# Side-chain swaps in a minibinder against a DUF192 protein

The target is a DUF192 domain-containing protein from Pseudidiomarina: MKQGRFILYHNNHCLWNDVLVMESFPQRLLGMLHQSGIPRQRAYWFPRCSAIHSWGMRFAIDVVGLNKQQQIVAVHRNIQPGRVIHIPAAASVIECEAGYPLPLESWQGFNLQFIQKEVTYG

The starting design is a 72-residue minibinder: MKEYEYPNVEVEFEDEDGNEKTVKNVKGRFIADDENEDDAYLEARFQADGKKYVEREDADGSAGIYEEEDDQ

A model of the two together, with the target as the first chain:
């Protein structure tokens, strides 16, 4: 599973320092069903996704949609459990716990860059 | 294979004309295979304005909403 951080490309400002790339539903389902929330620096990135699924979640999320150039094209705050929302402009989606403290909406159009952490095992 | 149902899902999407649609009380399904995680998927079937749709997300995270028929 890939891990890393997301930064604003132009100034290297870090939005989430602990991003997991979600490539499997069992990991997503198991990880979120038993948790009361997501740590502030943790986000989940779905690299080929144009929809939000909050089925089976027990807490609200904030969501950022990215286009193919990884520019922010959508921000959805406080998505409650039991929702499916299609984001037609998005090629990928970042999910974090609701209440993200920085002004995501003011950064629409800005490029994000994923910086993968180096693997230190073998 | 196991199947999980989620009643009362609310689906929000834009149709091909850019109109926002909301469909309530949709049954969502999660199909899981304990032996092969790559075969797992989410699926929801619903209708809006006389058209049939399928929303689906595969195990790799790819997702979309597809219209099943053009002549409804």
């Amino acid at each position: 599973m890939k891990q890393g951080r997301f930064i604003l490309y132009h100034n290297n400002h870090c939005l989430w320092n602990d991003v997991l790339v979600m490539e499997s539903f069992p990991q997503r389902l198991l990880g979120m069903l038993h948790q009361s929330g997501i740590p502030r620096q943790r986000a989940y990135w779905f690299p080929r996704c144009s929809a939000i699924h909050s089925w089976g979640m027990r807490f609200a999320i904030d969501v950022v949609g990215l286009n193919k150039q990884q520019q922010i094209v959508a921000v959805h705050r406080n998505i409650q459990p039991g929702r499916v929302i299609h984001i037609p402009a998005a090629a990928s989606v970042i999910e974090c716990e609701a209440g993200y403290p920085l002004p995501l909406e003011s950064w629409q159009g800005f490029n994000l860059q994923f910086i993968q952490k180096e693997v230190t095992y073998g | 294979m196991k199947e999980y149902e989620y009643p009362n899902v609310e689906v929000e999407f834009e149709d091909e004309d850019g109109n926002e649609k909301t469909v309530k009380n949709v049954k969502g399904r999660f199909i899981a295979d304990d032996e092969n995680e790559d075969d797992a998927y989410l699926e929801a079937r619903f209708q809006a304005d006389g058209k049939k749709y399928v929303e689906r997300e595969d195990a790799d995270g790819s997702a979309g909403i597809y219209e099943e028929e053009d002549d409804q």

The site on the target spans three stretches. The first runs from loop residues M22, E23 and S24 into helical F25, P26 and R28. The second covers F46 to H53, where strand residues flank an R48–S50 loop, plus loop residues W55 and G56. The third is the R83–H86 strand, with G82 and P88 in the loops on either side.

Every effect described here, like every structure, comes from a computer prediction rather than a measurement. Each mutant is built on the best design so far, the working design, and compared with it. Swaps are always in the binder, and target residues are labelled as such.

## 1. A63S

A63 sits in strand 7, and serine adds a hydroxyl to it. The starting design cannot be placed reliably on the target, so the alanine has no assignable contacts. The prediction hardly moves. The mutant's placement is just as uncertain, and the swap is dropped.

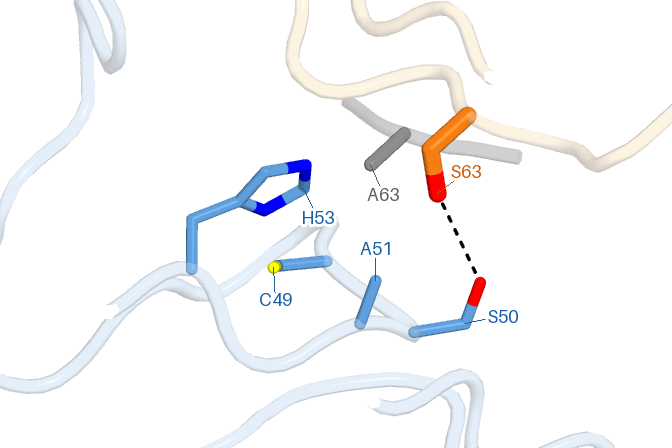
A63S with target C49, S50, A51 and H53, showing the old side chain in gray, the new one in orange and target residues in blue. These views use one predicted model apiece and draw its polar contacts as dashes; the text counts only contacts that most of the models share.

## 2. L42A

This swap trims a strand 5 leucine, whose partners are unknown, to a methyl group. The mutant is predicted to bind about as well as the working design. It still has no settled position on the target, so the tie says little about what leucine could do in a formed interface. L42 stays.

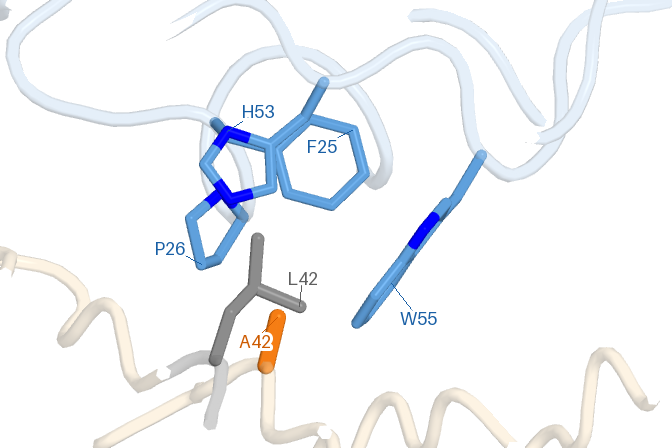
L42A, shown with target F25, P26, H53 and W55.

## 3. Y6L

In strand 1, a tyrosine with no defined contacts gives up its ring and hydroxyl for a branched aliphatic chain. The modelled interaction gets weaker. Neither version docks convincingly, so contacts cannot explain the loss. Y6 is kept.

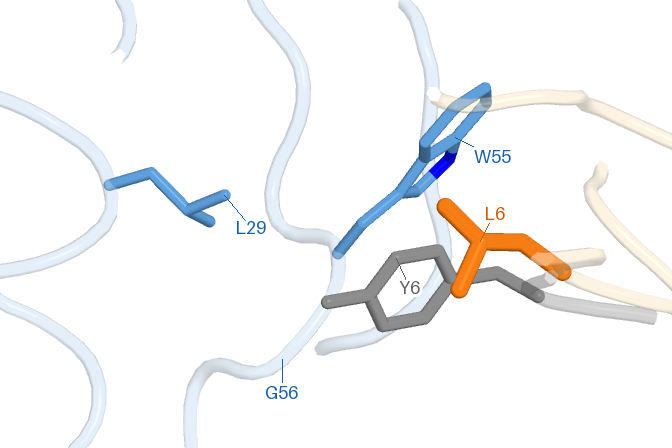
Y6L near target L29, W55 and G56.

## 4. E57D

Aspartate keeps the charge of this strand 6 glutamate, which has no reliable partner, and shortens it by one methylene. The swap is computed to be roughly neutral. The binding mode remains unresolved, and E57 stays.

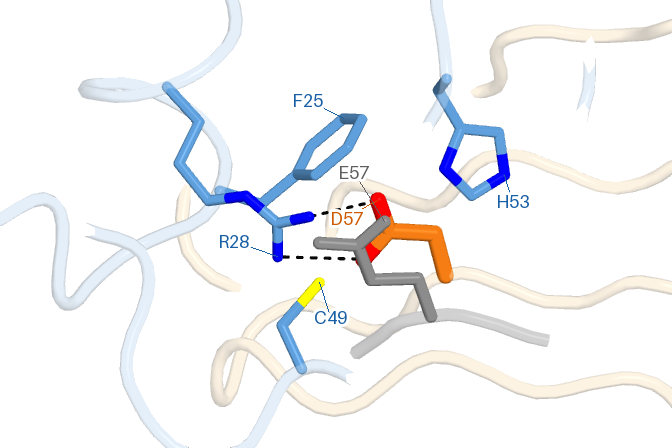
E57D with target F25, R28, C49 and H53.

## 5. E12K/D60R

Two acidic residues turn basic, E12 in strand 2 and D60 in a loop. Neither has established contacts. The pair comes out about level in the prediction, again without a trustworthy docking position. Their separate effects are unknown, and neither is carried forward.

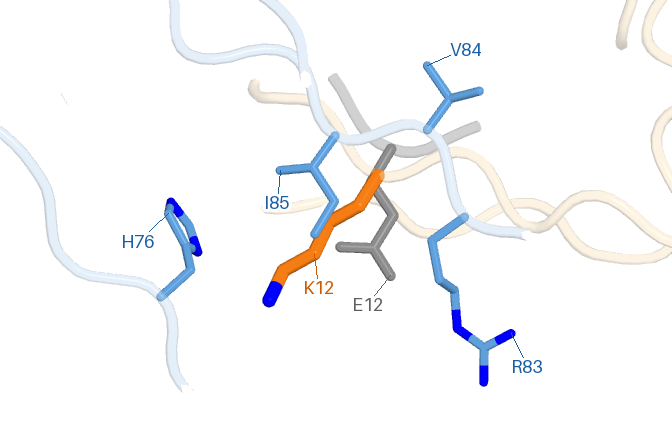
The E12K swap with target H76, R83, V84 and I85.

## 6. E12D

Here E12, still without an identifiable partner, is shortened and keeps its negative charge. The mutant is predicted to bind better and becomes the working design.

The binder now has a defined position. D12 forms a salt bridge with target R83, and its backbone hydrogen-bonds to the backbone of target V84, suggesting that strand 2 pairs with the target's strand. Glutamate has the same charge and lysine made little difference in the double mutant, so charge alone is an unlikely explanation. The shorter reach of aspartate may suit this pairing.

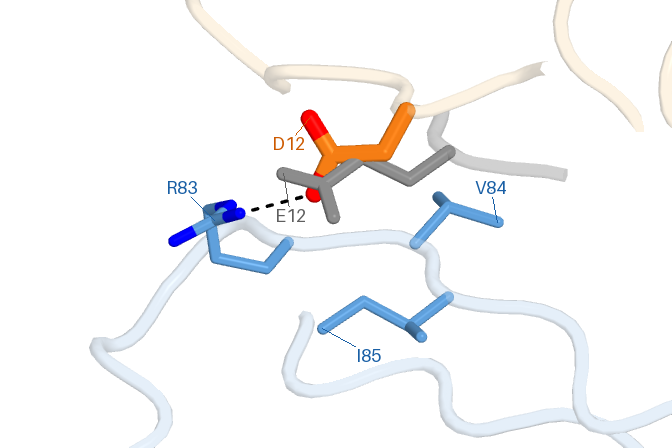
E12D beside target R83, V84 and I85.

## 7. V9L/E57Q

V9, in strand 2, rests against target W55. E57 touches target F25 and H53, hydrogen-bonds to that histidine and forms a salt bridge with target R28. Enlarging the valine while neutralizing the glutamate is predicted to destabilize the complex severely. The defined binding mode disappears, and this mutant alone cannot say which swap is responsible. The working design is unchanged.

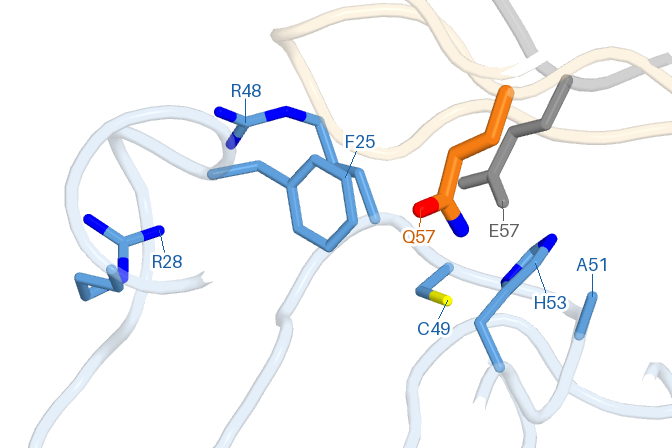
The E57Q swap among target F25, R28, R48, C49, A51 and H53.

## 8. V9L

Now only the valine against target W55 is replaced. The mutant comes out far behind in the prediction and is discarded. Leucine by itself is enough to unsettle the docking, so it could account for the previous result. Its extra length may fit poorly beside the tryptophan, or the strand may prefer the β-branched shape of valine.

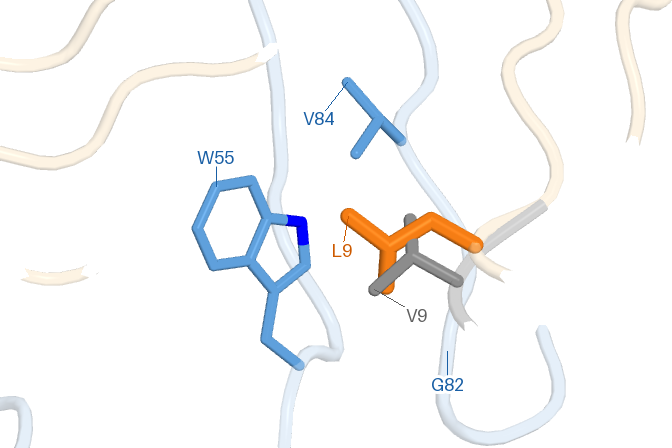
V9L with target W55, G82 and V84.

## 9. E14Y

Farther along strand 2, E14 makes no consistent contact with the target. Putting a tyrosine there is computed to be unfavorable. The binder can no longer be placed with confidence, which leaves no contacts to explain why, and the working design keeps E14.

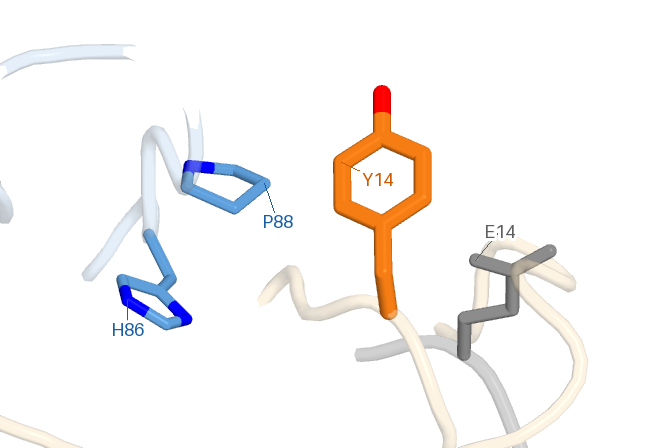
E14Y near target H86 and P88.

## 10. E14Y/E55F

The same tyrosine swap is paired with a phenylalanine in strand 6. There, E55 hydrogen-bonds to target H53 and H86 and lies against both histidines and target V84. The modelled interaction gets stronger, and both swaps enter the working design.

F55 nestles against target A51, H53, W55 and V84. Y14 touches target P88 and makes a backbone hydrogen bond to target H86. Elsewhere, binder F13 meets target H86, and new backbone pairings link D12 to target H86 and A63 to target R48. E57 loses its packing against target H53, as does A59 against target F25.

Since E14Y alone is unfavorable, adding E55F makes the difference, probably because an aromatic ring suits this largely nonpolar patch better than a carboxylate. Whether Y14 helps once F55 is present is not isolated.

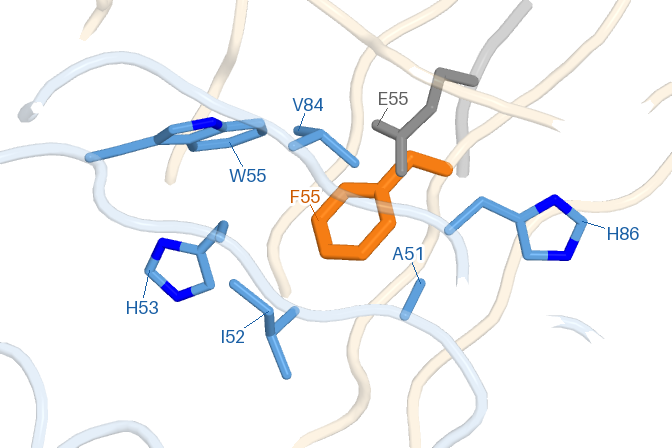
The E55F swap with target A51, I52, H53, W55, V84 and H86.

## 11. V9T/G28F

V9, against target W55, becomes a similarly shaped but polar threonine. G28 in strand 4, which only grazes the same tryptophan, gains a benzyl side chain. This mutant is predicted to bind much worse, with no dependable placement, and is dropped. A hydroxyl in a nonpolar contact or crowding by the new ring could be responsible, but the two cannot be separated.

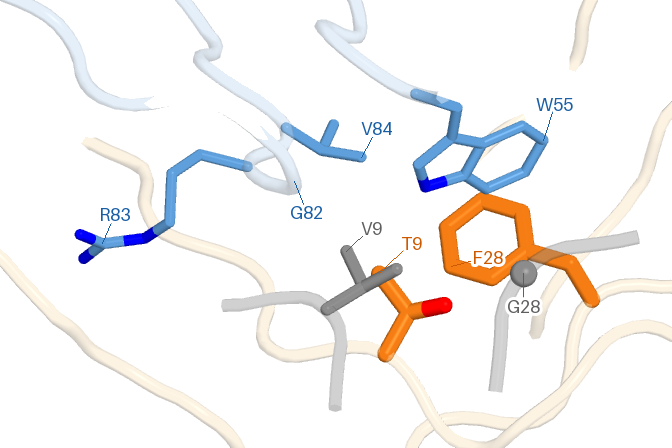
V9T/G28F with target W55, G82, R83 and V84.

## 12. E57Q

In the working design, E57 touches target F25, pairs its charge with target R28 and hydrogen-bonds to target H53. Changing it to the amide is predicted to stabilize the complex, and Q57 is carried forward.

Only the hydrogen bond to target H53 remains, so added contacts do not explain the gain. A neutral group may cost less to shield from water here than a carboxylate, enough to outweigh the lost salt bridge. This also fits V9L being the problem in mutant 7, although the background has since changed.

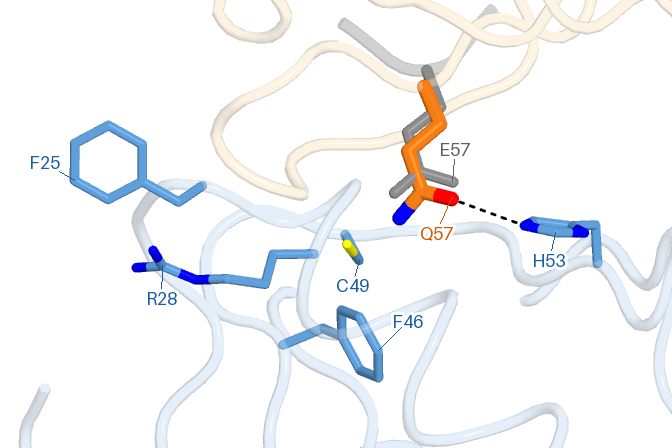
E57Q with target F25, R28, F46, C49 and H53.

## 13. Y6L

This swap returns with Y6 now lying against target W55 and G56. Predicted binding is essentially unchanged. L6 keeps only the tryptophan contact, while the backbone of binder P7 gains a hydrogen bond to that residue and V9 shifts from target R83 to target G82 and V84. These changes may offset one another. Y6 stays, and the contrast with mutant 3 shows how a swap's effect can depend on its background.

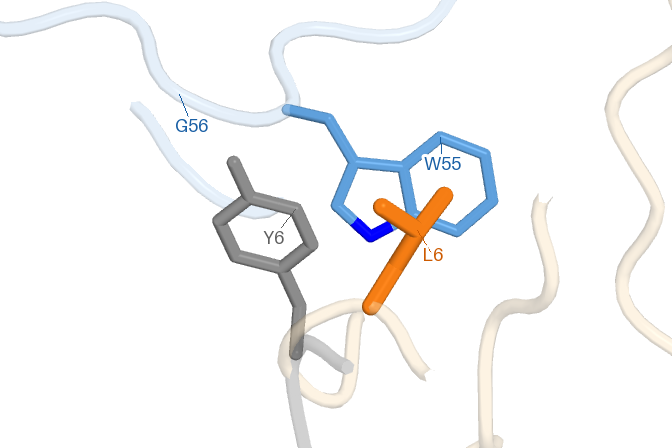
Y6L beside target W55 and G56.

## 14. A44I

A44, in strand 5, presents its methyl group to target W55. With isoleucine there, the modelled interaction gets much weaker.

I44 still touches the tryptophan, and Q57 gains contact with target F25. However, F55 loses target W55, Y6 loses target G56 and V9 loses target R83. The extra bulk probably pushes neighboring side chains out of place, and alanine is retained.

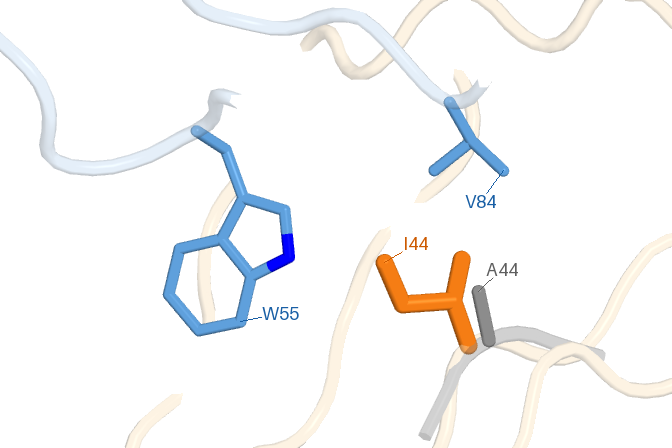
A44I with target W55 and V84.

## 15. Y14F

Y14 leans on target P88 and makes a backbone hydrogen bond to target H86. Removing its hydroxyl makes no appreciable difference to the prediction. F14 keeps both contacts, which suggests that the hydroxyl contributes little. The working design retains tyrosine.

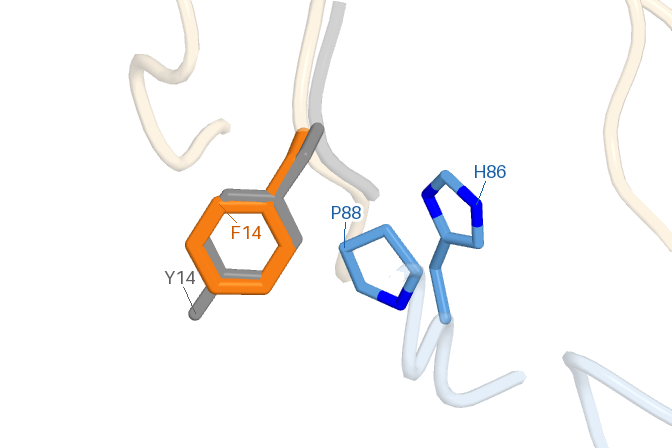
Y14F beside target H86 and P88.

## 16. V11M

V11, in strand 2, sits against target V84. The longer, more flexible methionine comes out behind in the prediction and is not kept. M11 still reaches target V84, but V9 loses touch with target R83. A compact, β-branched residue may hold the paired strands together more snugly.

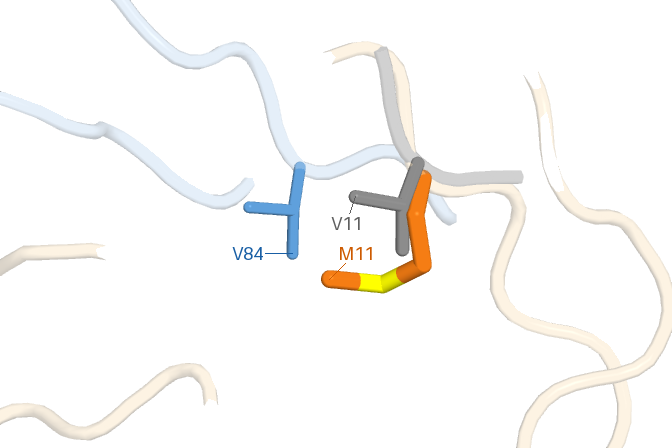
V11M next to target V84.

## 17. A44V/D60S

A44, against target W55, grows by two methyl groups, while D60, which forms a salt bridge with target R48, becomes serine. The combination is computed to be unfavorable and is dropped.

S60 only brushes target M22 through F25 and target R48. V44 keeps the tryptophan contact, but F55 again loses target W55 and V9 loses target R83. The resemblance to A44I suggests crowding, though the missing salt bridge may also matter, and neither swap is isolated.

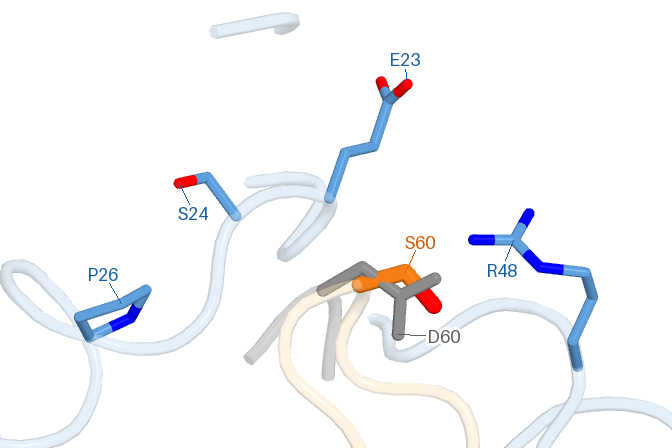
The D60S swap with target E23, S24, P26 and R48.

## 18. L42Q

L42 now lies against target H53 and W55, and glutamine replaces its nonpolar tip with an amide. The mutant comes out ahead in the prediction and becomes the working design.

Q42 gives up the tryptophan, touches target F25 and H53, and hydrogen-bonds to the histidine. The likely advantage is that glutamine can both cover the imidazole ring and offer it a polar partner, whereas leucine can only cover it.

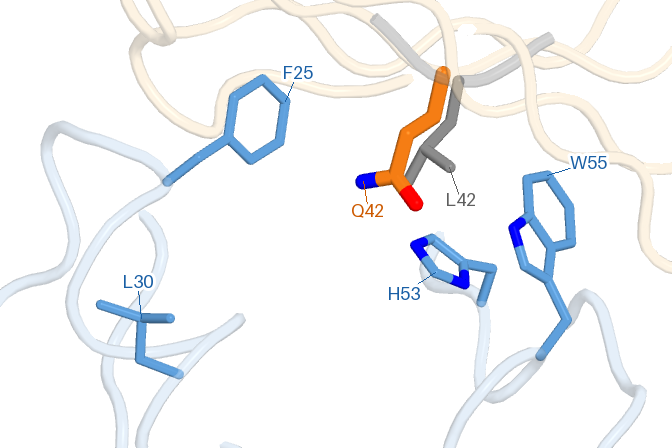
L42Q with target F25, L30, H53 and W55.

## The best design and what this target wants

The best design carries E12D/E14Y/L42Q/E55F/E57Q. It is predicted to bind far better than the start, with a confidently modelled interface.

Its sequence is: MKEYEYPNVEVDFYDEDGNEKTVKNVKGRFIADDENEDDAYQEARFQADGKKYVFRQDADGSAGIYEEEDDQ

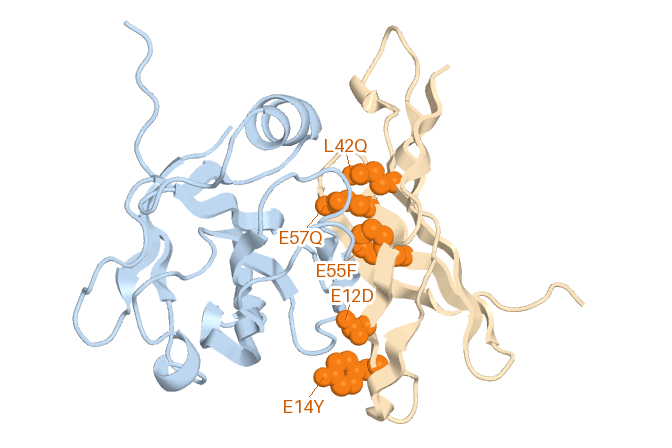
The whole final complex, with the target in pale blue, the binder in pale orange and side chains that differ from the start as orange spheres.

The predictions favor a binder strand paired along target G82–H86. Binder E10, D12 and Y14 supply backbone hydrogen bonds, and the short acid at 12 engages target R83. Compact valines suit positions 9 and 11, F13 rests on target H86, and either tyrosine or phenylalanine at 14 can meet target P88 when F55 is present.

Around target H53 and W55, they favor an aromatic ring at binder position 55 and neutral amides at 42 and 57, both hydrogen-bonded to the histidine. Binder Y6, V9 and the small A44 complete the packing around the tryptophan. The model also keeps backbone hydrogen bonds from A59 to target F25 and from A63 to target R48 and S50, plus the salt bridge from D60 to target R48, though their individual value is not established.

The main thing to avoid, according to the predictions, is extra bulk at binder positions 9, 11 and 44, especially beside target W55. Glutamate is also less favored than the neutral replacements at 55 and 57, even where it makes hydrogen bonds or a salt bridge.